# Binding at the Lone Aspartate of a DUF7053 Domain

A single aspartate stands out in this site, an acid on the edge of a strand in a neighborhood where the other charged side chains are lysines. It belongs to a DUF7053 domain-containing protein from Xylariomycetidae, and the binder examined here was an antibody Fv, a heavy-chain and a light-chain variable domain.

Target sequence: MPAETTISTIIPASTSPESVLKALHDHECYIRITCPQLISYKHISGTPNQLNESCLYEVTDKKPIGQTTFKLTLTNRDDGIEANVDGKAPTGALNIISKWVVSGNKLDEVVTIDSNMLMKKMIKGNVEKSHPEQHQGFYAAAAQA

Starting design: VH: EVQLQQSGPELVQPGASVKISCKTSGYTFTLIIFHWVKQSHGKSLEWIGGILRENGITSYKQSFKDKATLTVDKSSSTAYMELNSLTSEDSAVYYCATNIFQYWGQGTLVTVSA VL: DILLTQSPAILSVSPGERVSFSCRASQSVRIYLHWFQQRINGSPRLLIEYTDELASGIPSRFSGSGSGTDFTLTINSVESEDIADYYCQQNMSSTETFGSGTKLEIK

Co-folded model of the target and the binder:
Amino acid sequence: MPAETTISTIIPASTSPESVLKALHDHECYIRITCPQLISYKHISGTPNQLNESCLYEVTDKKPIGQTTFKLTLTNRDDGIEANVDGKAPTGALNIISKWVVSGNKLDEVVTIDSNMLMKKMIKGNVEKSHPEQHQGFYAAAAQA
Amino acid sequence: EVQLQQSGPELVQPGASVKISCKTSGYTFTLIIFHWVKQSHGKSLEWIGGILRENGITSYKQSFKDKATLTVDKSSSTAYMELNSLTSEDSAVYYCATNIFQYWGQGTLVTVSA
Amino acid sequence: DILLTQSPAILSVSPGERVSFSCRASQSVRIYLHWFQQRINGSPRLLIEYTDELASGIPSRFSGSGSGTDFTLTINSVESEDIADYYCQQNMSSTETFGSGTKLEIK
Repeated sequence: MPAETTISTIIPASTSPESVLKALHDHECYIRITCPQLISYKHISGTPNQLNESCLYEVTDKKPIGQTTFKLTLTNRDDGIEANVDGKAPTGALNIISKWVVSGNKLDEVVTIDSNMLMKKMIKGNVEKSHPEQHQGFYAAAAQA
Repeated sequence: EVQLQQSGPELVQPGASVKISCKTSGYTFTLIIFHWVKQSHGKSLEWIGGILRENGITSYKQSFKDKATLTVDKSSSTAYMELNSLTSEDSAVYYCATNIFQYWGQGTLVTVSA
Repeated sequence: DILLTQSPAILSVSPGERVSFSCRASQSVRIYLHWFQQRINGSPRLLIEYTDELASGIPSRFSGSGSGTDFTLTINSVESEDIADYYCQQNMSSTETFGSGTKLEIK
């Protein structure tokens, strides 16, 4: 059974929901905010500026679980973005789906984790601890736009 | 080169406990799951449970939850399995392995004799 | 728990023959199915990871195929050093499980 967790934060009054959505749709911005120790990434396929088109990237990042290279599919939606991470960590394969929605003055992120049980427990805890700061990163990026 | 070194053979009486160690060396990454596997003579491999080295989070096969206790010493990169209330059905070779089972210890023979 | 059933229990073949090992899962394990070799008095050794990926140092005569619930390990041309027990293993669910095993004998 996949694990699921939801992260919800309030968009600051100084920032518009539209600019947050624009930051989410900027795939370089998305990758840099969600991968703070990013080593490299490569665009493989898809058109980044097209709604509902899957864009495939290969990403190398230094995560708490070690340096990983994984496949990231980003699909822009009218009200957010959908991210699908498919990777192989030293401890085993994992799939993580993140659905981001801007709604009113909120940014909601639903994360679904599919891996072995020990990895599920660890990843869920890390997401709940660190992803509110990622939301703040998108707010900062939106303010600069 | 990754290596897993297990503690030596154990001969124990019914009702006793035994603690087996598994020390790793040669890893270049920080995240390690230690798995423990039982193999009775002439039988298949049976997963007992696993433990994350970093924070001690465990998962057990249900049939082993009352039999085995997994612990880890992160600083020495050594995993431990304690088997309690031993019976002749616990006589087996016990292996440790890591992550996706790409590395295995040499096995530890536990013999429970009357 | 996901039950992995291997068949047959014993395969007896001549050197140079192609041999196939079957593993059937009680539920889909998608691609998360791995194969191991265990020689007499030895520890298990990873052969195939993620259904069809050859592990480091494993001869190319070994291959894997399948998906979902039905998986196959194949040795293209059996050698005498291949005498061993062979196990499938899944790590998709909340617990790890090993198959019942298939013994390979050389005539």

Residues are numbered sequentially along each chain shown, not by an antibody scheme. The aspartate is the target's D114. Beside it runs a helix with a greasy face (M117, L118, M119, M122) and two lysines (K120, K121). A loop, P90 to G92, leads into a strand at A93, with K88 close by. In the starting design the heavy chain covered the helix and the loop, while the light chain covered K88, A93 and D114.

No laboratory measurement informed this account: the structures and the effects on binding are all computed predictions, and whether any of these designs binds is unknown. Each round was compared with the working design, the best-ranked version so far.

## 1. Heavy-chain L31M + G50V

This round edited heavy-chain L31 in CDR-H1 and G50 in CDR-H2. The pair ranked worse, and the working design stayed as it was. L31 had packed against the target's I65, T91 and M122. M31 kept I65 and M122, added P64 and formed a backbone-to-backbone hydrogen bond there, but lost T91. G50 had made only marginal contact with L118, and V50 did no more. The binder also shifted, and heavy-chain I33 lost T91 and L118. The added bulk may have disturbed a fit that suited leucine and glycine, though the round cannot say which edit mattered.

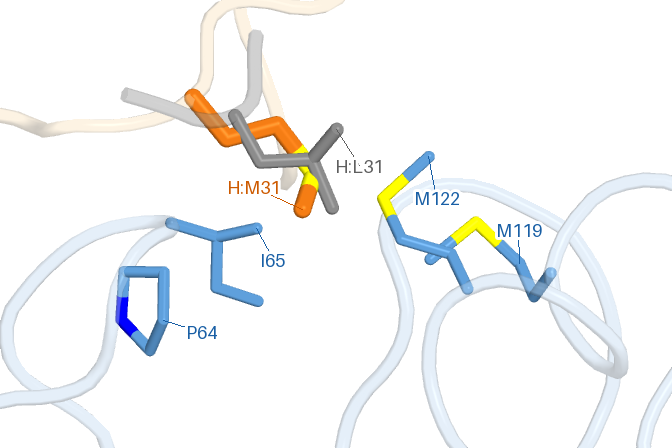
Heavy-chain L31M near the target's P64, I65, M119 and M122, with the old side chain in gray, the new one in orange, the target's residues in blue, and the old binder laid onto the new pose. Here and below, any dashes link polar atoms that lie close in one sampled model; only those that persist from model to model count as bonds in the text.

## 2. Heavy-chain I57L + light-chain Y50E

Here one edit fell in CDR-H2 and the other in CDR-L2. Together they were predicted to destabilize the complex, so neither was kept. Heavy-chain I57 had packed on L118 and K121; L57 held only K121. Light-chain Y50 had packed on K88 and A93, its side chain hydrogen-bonded to the backbone of A93. E50 preserved that hydrogen bond and the A93 packing but not the contact with K88, although neighboring light-chain E49 gained a salt bridge to that lysine. One plausible cost was the loss of tyrosine's broad aromatic surface.

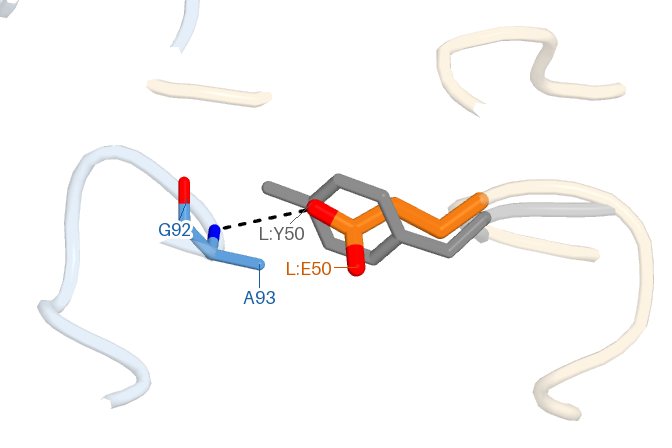
Light-chain Y50E near the target's G92 and A93, with the old binder laid onto the new pose.

## 3. Light-chain Y50R + S94F

Both edits lay in the light chain, at Y50 in CDR-L2 and S94 in CDR-L3. The result ranked worse and was set aside. R50 lost the packing on K88 and A93 and the hydrogen bond to A93, and it sat close to K88. Two positive charges so near each other probably repelled. At position 94, serine had only grazed M117, whereas F94 packed on it; that extra contact did not rescue the pair.

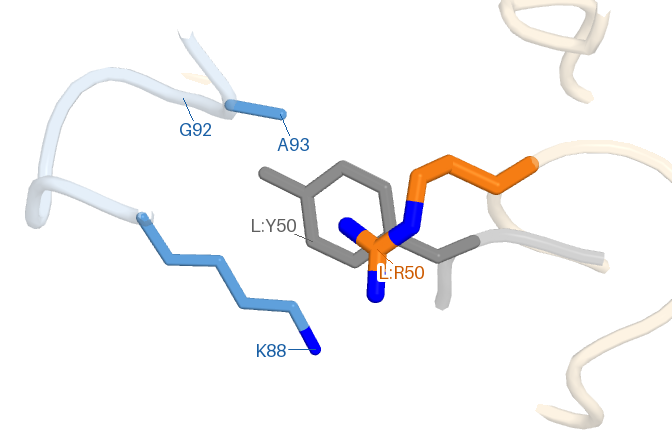
Light-chain Y50R near the target's K88, G92 and A93.

## 4. Heavy-chain L31I + I33R + L52R

Three heavy-chain positions changed at once, two in CDR-H1 and one in CDR-H2. The combination ranked far worse, leaving the working design untouched. In that design L31 packed on I65, T91 and M122, I33 on T91 and L118, and L52 on L118. The model gave no trustworthy placement for the variant, so its new contacts cannot be described. Two arginines put charge where hydrophobic side chains had met a largely hydrophobic surface, which likely contributed; the share of L31I is unknown.

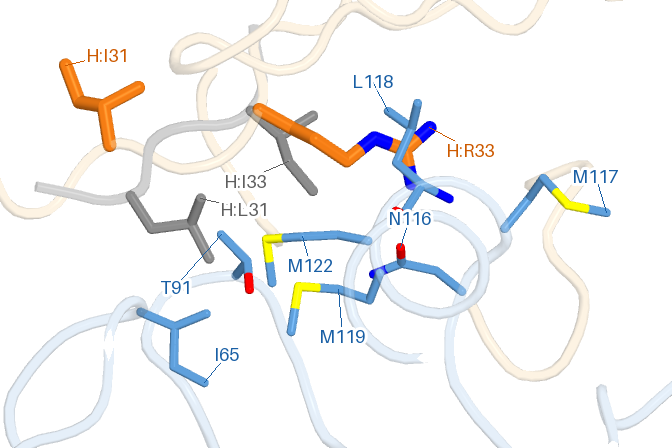
Heavy-chain L31I and I33R near the target's I65, T91, N116, M117, L118, M119 and M122, with the variant laid onto the earlier design's pose.

## 5. Heavy-chain N99D + light-chain R30E

This round altered N99 in CDR-H3 and R30 in CDR-L1. It ranked far worse, and both original residues remained. The side chain of N99 had hydrogen-bonded to the backbone of P90 while packing on P90 and T91, and R30 had formed a salt bridge with D114. No reliable arrangement was predicted for the variant. Glutamate at position 30 would set a negative charge toward the target's aspartate, a probable source of repulsion, but the effect of N99D cannot be separated from it.

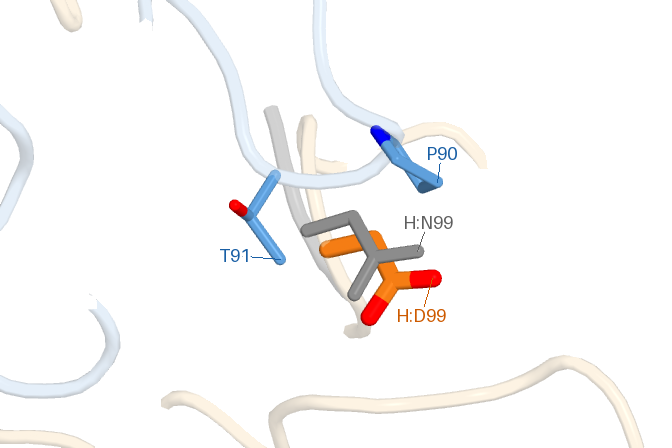
Heavy-chain N99D near the target's P90 and T91.

## 6. Heavy-chain L52S + light-chain Y50M

The edits replaced a CDR-H2 leucine and the CDR-L2 tyrosine. They were predicted to destabilize the complex strongly and were not carried forward. L52 had packed on L118; Y50 had covered K88 and A93 and hydrogen-bonded to the backbone of A93. The variant's pose was too uncertain to read. Serine is small and polar, so it probably could not replace leucine's hydrophobic contact, while methionine lacks tyrosine's hydroxyl and ring. Which loss weighed more is unresolved.

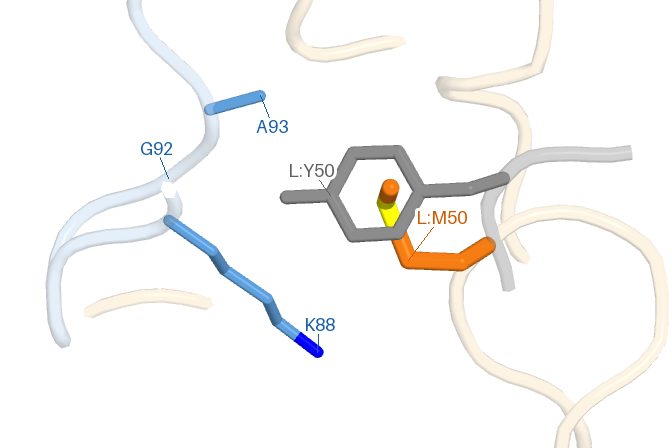
Light-chain Y50M near the target's K88, G92 and A93.

## 7. Heavy-chain L31F + light-chain Y50V

CDR-H1 received a larger side chain and CDR-L2 a smaller one. The pair ranked worse, so the working design persisted. F31 packed on P64 and I65 but gave up T91 and M122. V50 only skimmed K88 and lost A93 altogether. Light-chain E49 gained a salt bridge with K88, and M92 gained packing on D114, without offsetting the predicted loss. Valine was probably too short to do the tyrosine's work.

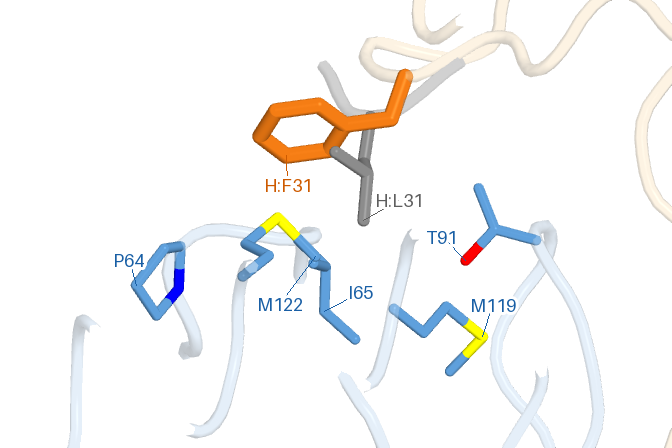
Heavy-chain L31F near the target's P64, I65, T91, M119 and M122.

## 8. Heavy-chain F29R + I33P

Both edits fell in CDR-H1. The outcome was far worse, and neither was adopted. F29 had packed on P90, and I33 on T91 and L118. With no dependable pose for the variant, only these original contacts can be discussed. Replacing an aromatic side chain with a charged one probably weakened the contact with P90, but the round does not divide the blame between arginine and proline.

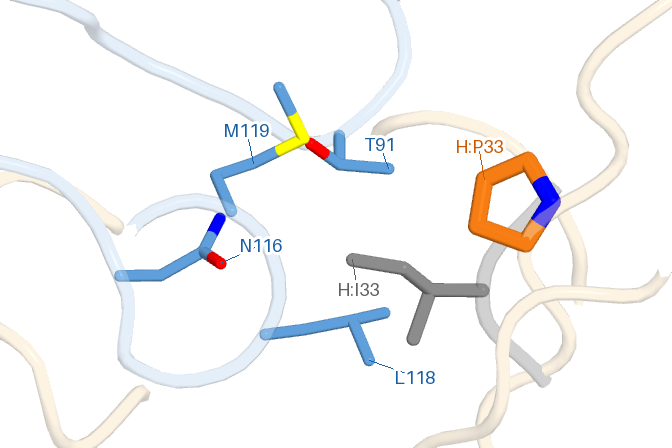
Heavy-chain I33P near the target's T91, N116, L118 and M119.

## 9. Heavy-chain L31V + S59K + light-chain R30H

One edit was made in each of CDR-H1, CDR-H2 and CDR-L1. The trio ranked worse and was not retained. V31 made no lasting contact with the target, perhaps because valine is shorter than leucine. K59 kept M117 but lost L118. H30 exchanged the salt bridge with D114 for a hydrogen bond to D86. Elsewhere, heavy-chain I32 gained P90 and T91, but I57 and the backbone of T58 both lost K121. The separate contributions remain unknown.

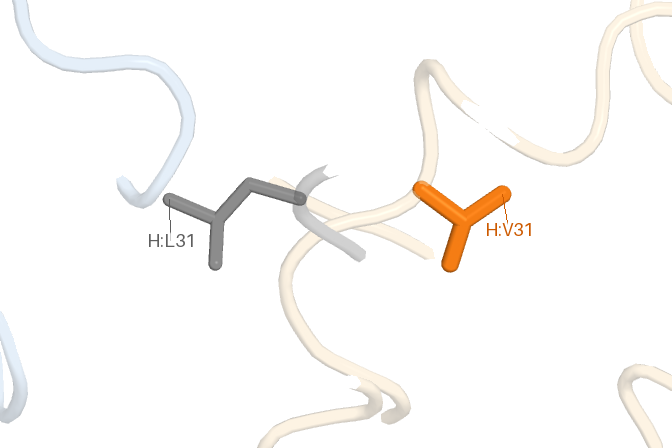
Heavy-chain L31V, with the old binder laid onto the new pose and no target residue close enough to be drawn.

## 10. Heavy-chain Q102E + light-chain Y32R + S93G

These edits touched CDR-H3, CDR-L1 and CDR-L3. The combination ranked better, and all three became part of the working design. Light-chain Y32 had packed on A93. R32 formed a salt bridge with D114, packed on D114 and S115, and hydrogen-bonded through its side chain to the backbones of A93 and D114. Opposite charges offer a likely reason for the gain. G93 made only light contact with M1, M117 and K120, while neighboring M92 gained a backbone-to-backbone hydrogen bond with M1. E102 had no steady contact, and heavy-chain L31 lost M122. No single edit can claim the improvement.

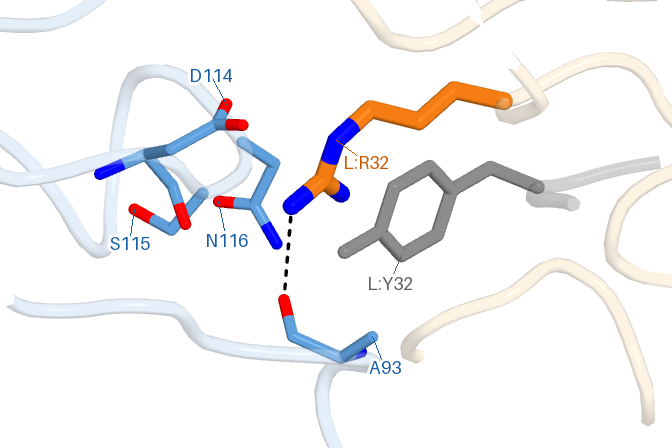
Light-chain Y32R near the target's A93, D114, S115 and N116.

## 11. Light-chain R30S + N91T

This round changed CDR-L1 and CDR-L3. It ranked about level with the working design, which was left unchanged. S30 made no steady contact, so the R30 salt bridge with D114 disappeared. N91 had only brushed S115 and N116, and T91 lost even that. The newly installed R32 may have cushioned the loss, since it could still supply positive charge to D114.

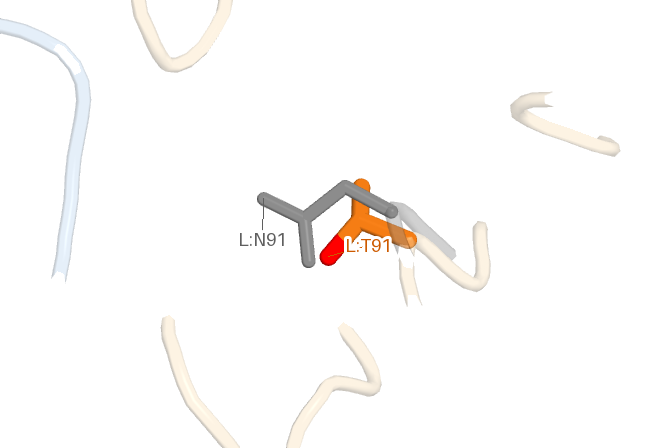
Light-chain N91T, with no target residue close enough to be drawn.

## 12. Heavy-chain L31Q + S59F

The edits lay in CDR-H1 and CDR-H2. They ranked far worse, and L31 and S59 stayed. In the working design L31 now packed on I65, T91 and M119; Q31 retained I65 and added P90 but lost the other two. F59 packed on both M117 and L118, where S59 had reached only L118. Light-chain M92 also gained P2 and D114. These contacts do not explain so large a decline, though polar glutamine may have suited the hydrophobic surroundings poorly.

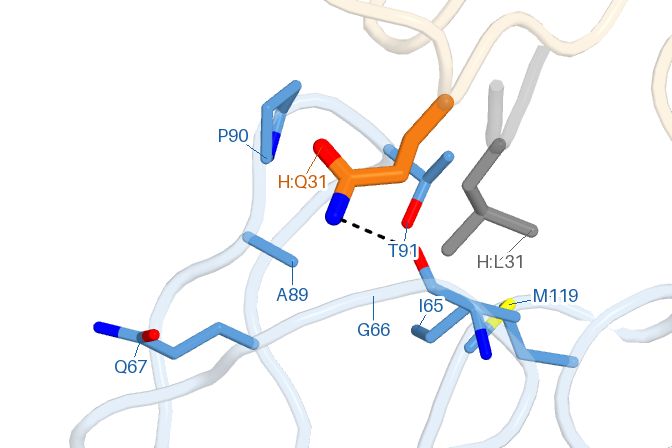
Heavy-chain L31Q near the target's I65, G66, Q67, A89, P90, T91 and M119.

## 13. Heavy-chain G50Q + light-chain G93Y + S94L

Three larger side chains entered CDR-H2 and CDR-L3. The variant ranked far worse and was dropped. Locally it looked busier: Q50 hydrogen-bonded to N116 and packed on L118, Y93 packed on M1, and L94 packed on M117. But heavy-chain I57 and the backbone of T58 lost K121, and S59 lost L118. The added bulk may have pushed established contacts aside, a reminder that new contacts need not bring a better prediction.

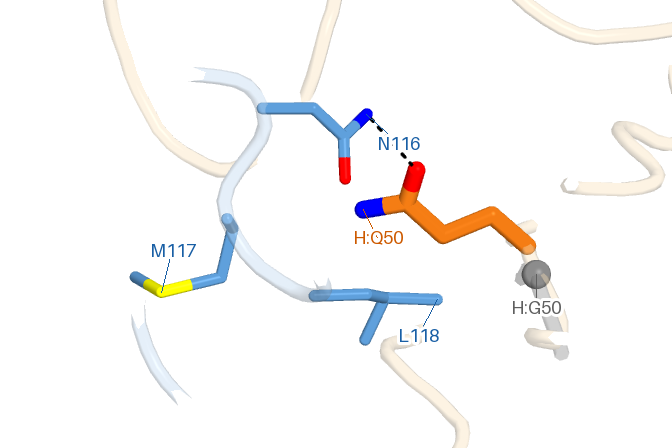
Heavy-chain G50Q near the target's N116, M117 and L118.

## 14. Heavy-chain N55Y + light-chain M92A

One edit enlarged a CDR-H2 side chain and the other trimmed CDR-L3. Together they were predicted to stabilize the complex, and both entered the working design. N55 had barely reached M122, whereas Y55 packed on it; the larger aromatic surface plausibly helped. Heavy-chain L52 also gained M119. A92 kept the backbone-to-backbone hydrogen bond with M1, which does not depend on the methionine side chain. The two contributions were not isolated.

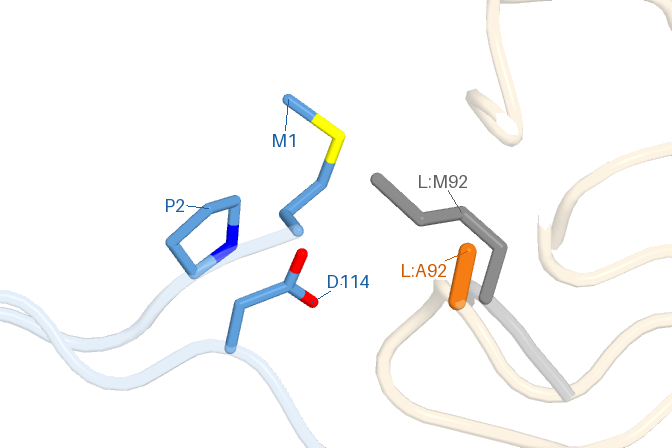
Light-chain M92A near the target's M1, P2 and D114.

## 15. Heavy-chain L31N + I33R

Both edits returned to CDR-H1. They ranked far worse, so the two hydrophobic residues were preserved. L31 had packed on I65, T91 and M119, and I33 on T91 and L118. The prediction offered no reliable pose from which to read replacement contacts. A polar and a charged side chain were probably poor substitutes in this largely hydrophobic patch, but their effects cannot be separated.

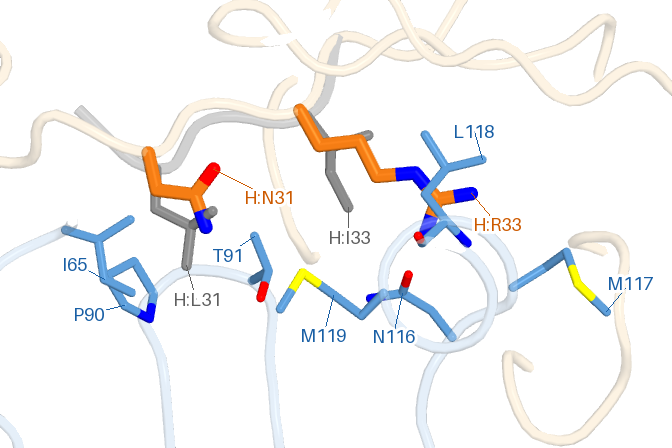
Heavy-chain L31N and I33R near the target's I65, P90, T91, N116, M117, L118 and M119, with the variant laid onto the earlier design's pose.

## 16. Heavy-chain F101M + light-chain N91D

The edits were in CDR-H3 and CDR-L3. This pair ranked better, and both were carried into the working design. Neither F101 nor M101 made steady contact with the target. D91 packed on N116, which N91 had only brushed, and light-chain E49 gained a salt bridge with K88. Yet R32 lost its salt bridge, packing and hydrogen bond at D114. The contacts therefore give a mixed picture and do not clearly explain the improvement.

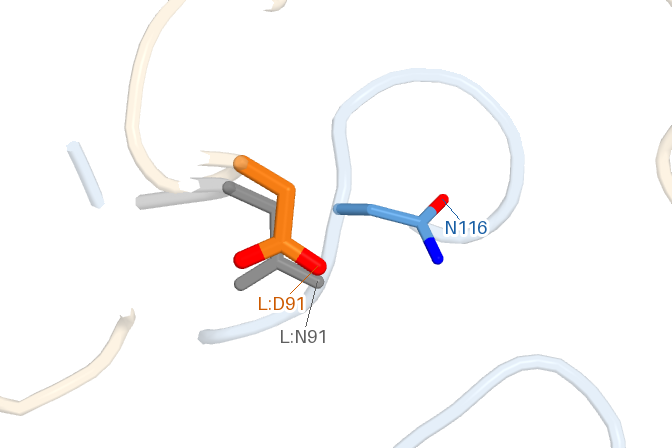
Light-chain N91D near the target's N116.

## The Final Design

The design from round 16 was the best overall and ranked far better than the start. It combined heavy-chain N55Y + F101M + Q102E with light-chain Y32R + N91D + M92A + S93G.

Final design: VH: EVQLQQSGPELVQPGASVKISCKTSGYTFTLIIFHWVKQSHGKSLEWIGGILREYGITSYKQSFKDKATLTVDKSSSTAYMELNSLTSEDSAVYYCATNIMEYWGQGTLVTVSA VL: DILLTQSPAILSVSPGERVSFSCRASQSVRIRLHWFQQRINGSPRLLIEYTDELASGIPSRFSGSGSGTDFTLTINSVESEDIADYYCQQDAGSTETFGSGTKLEIK

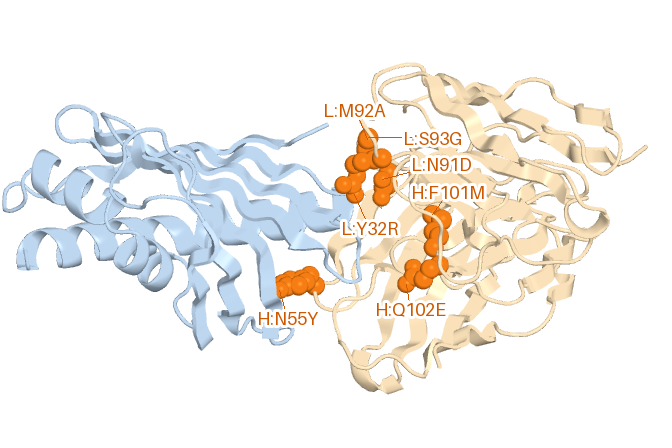
The whole final complex, with the target in pale blue, the binder in pale orange, and the side chains that differ from the start shown as orange spheres.

## What This Target Wants from a Binder

The predictions favor a hydrophobic heavy-chain surface over the helix and the P90–T91 loop. Leucine at heavy-chain 31 outlasted methionine, isoleucine, phenylalanine, valine, glutamine and asparagine, and every replacement with a readable pose lost T91. Because all were tested in combinations, the preference is strong but not proven. Keeping F29, I33 and L52 hydrophobic is also favored; polar, charged or proline substitutions there appeared only in variants that ranked far worse. Tyrosine at 55 is a promising partner for M122. N99, with its hydrogen bond to the backbone of P90, is best retained.

On the light chain, the predictions favor positive charge near D114. R30 held the salt bridge in the final design, while R32 hydrogen-bonded to the backbone of A93 and packed on S115. Losing R30 appeared tolerable once R32 was present, but placing glutamate at 30 accompanied a large decline. Near K88, acids at 49 and 53 suit the lysine's charge, and Y50 is worth keeping: glutamate, arginine, methionine and valine all appeared in lower-ranked combinations.

Bulk needs restraint. Larger residues at heavy-chain 50 and light-chain 94 came with worse rankings, as did tyrosine at light-chain 93, whereas glycine at 93 and alanine at 92 belonged to improved designs. Aspartate at 91 did too, though its own effect remains unseparated. The overall advice is to keep the greasy heavy-chain core, match charges at D114 and K88, and judge any new contact by what it displaces.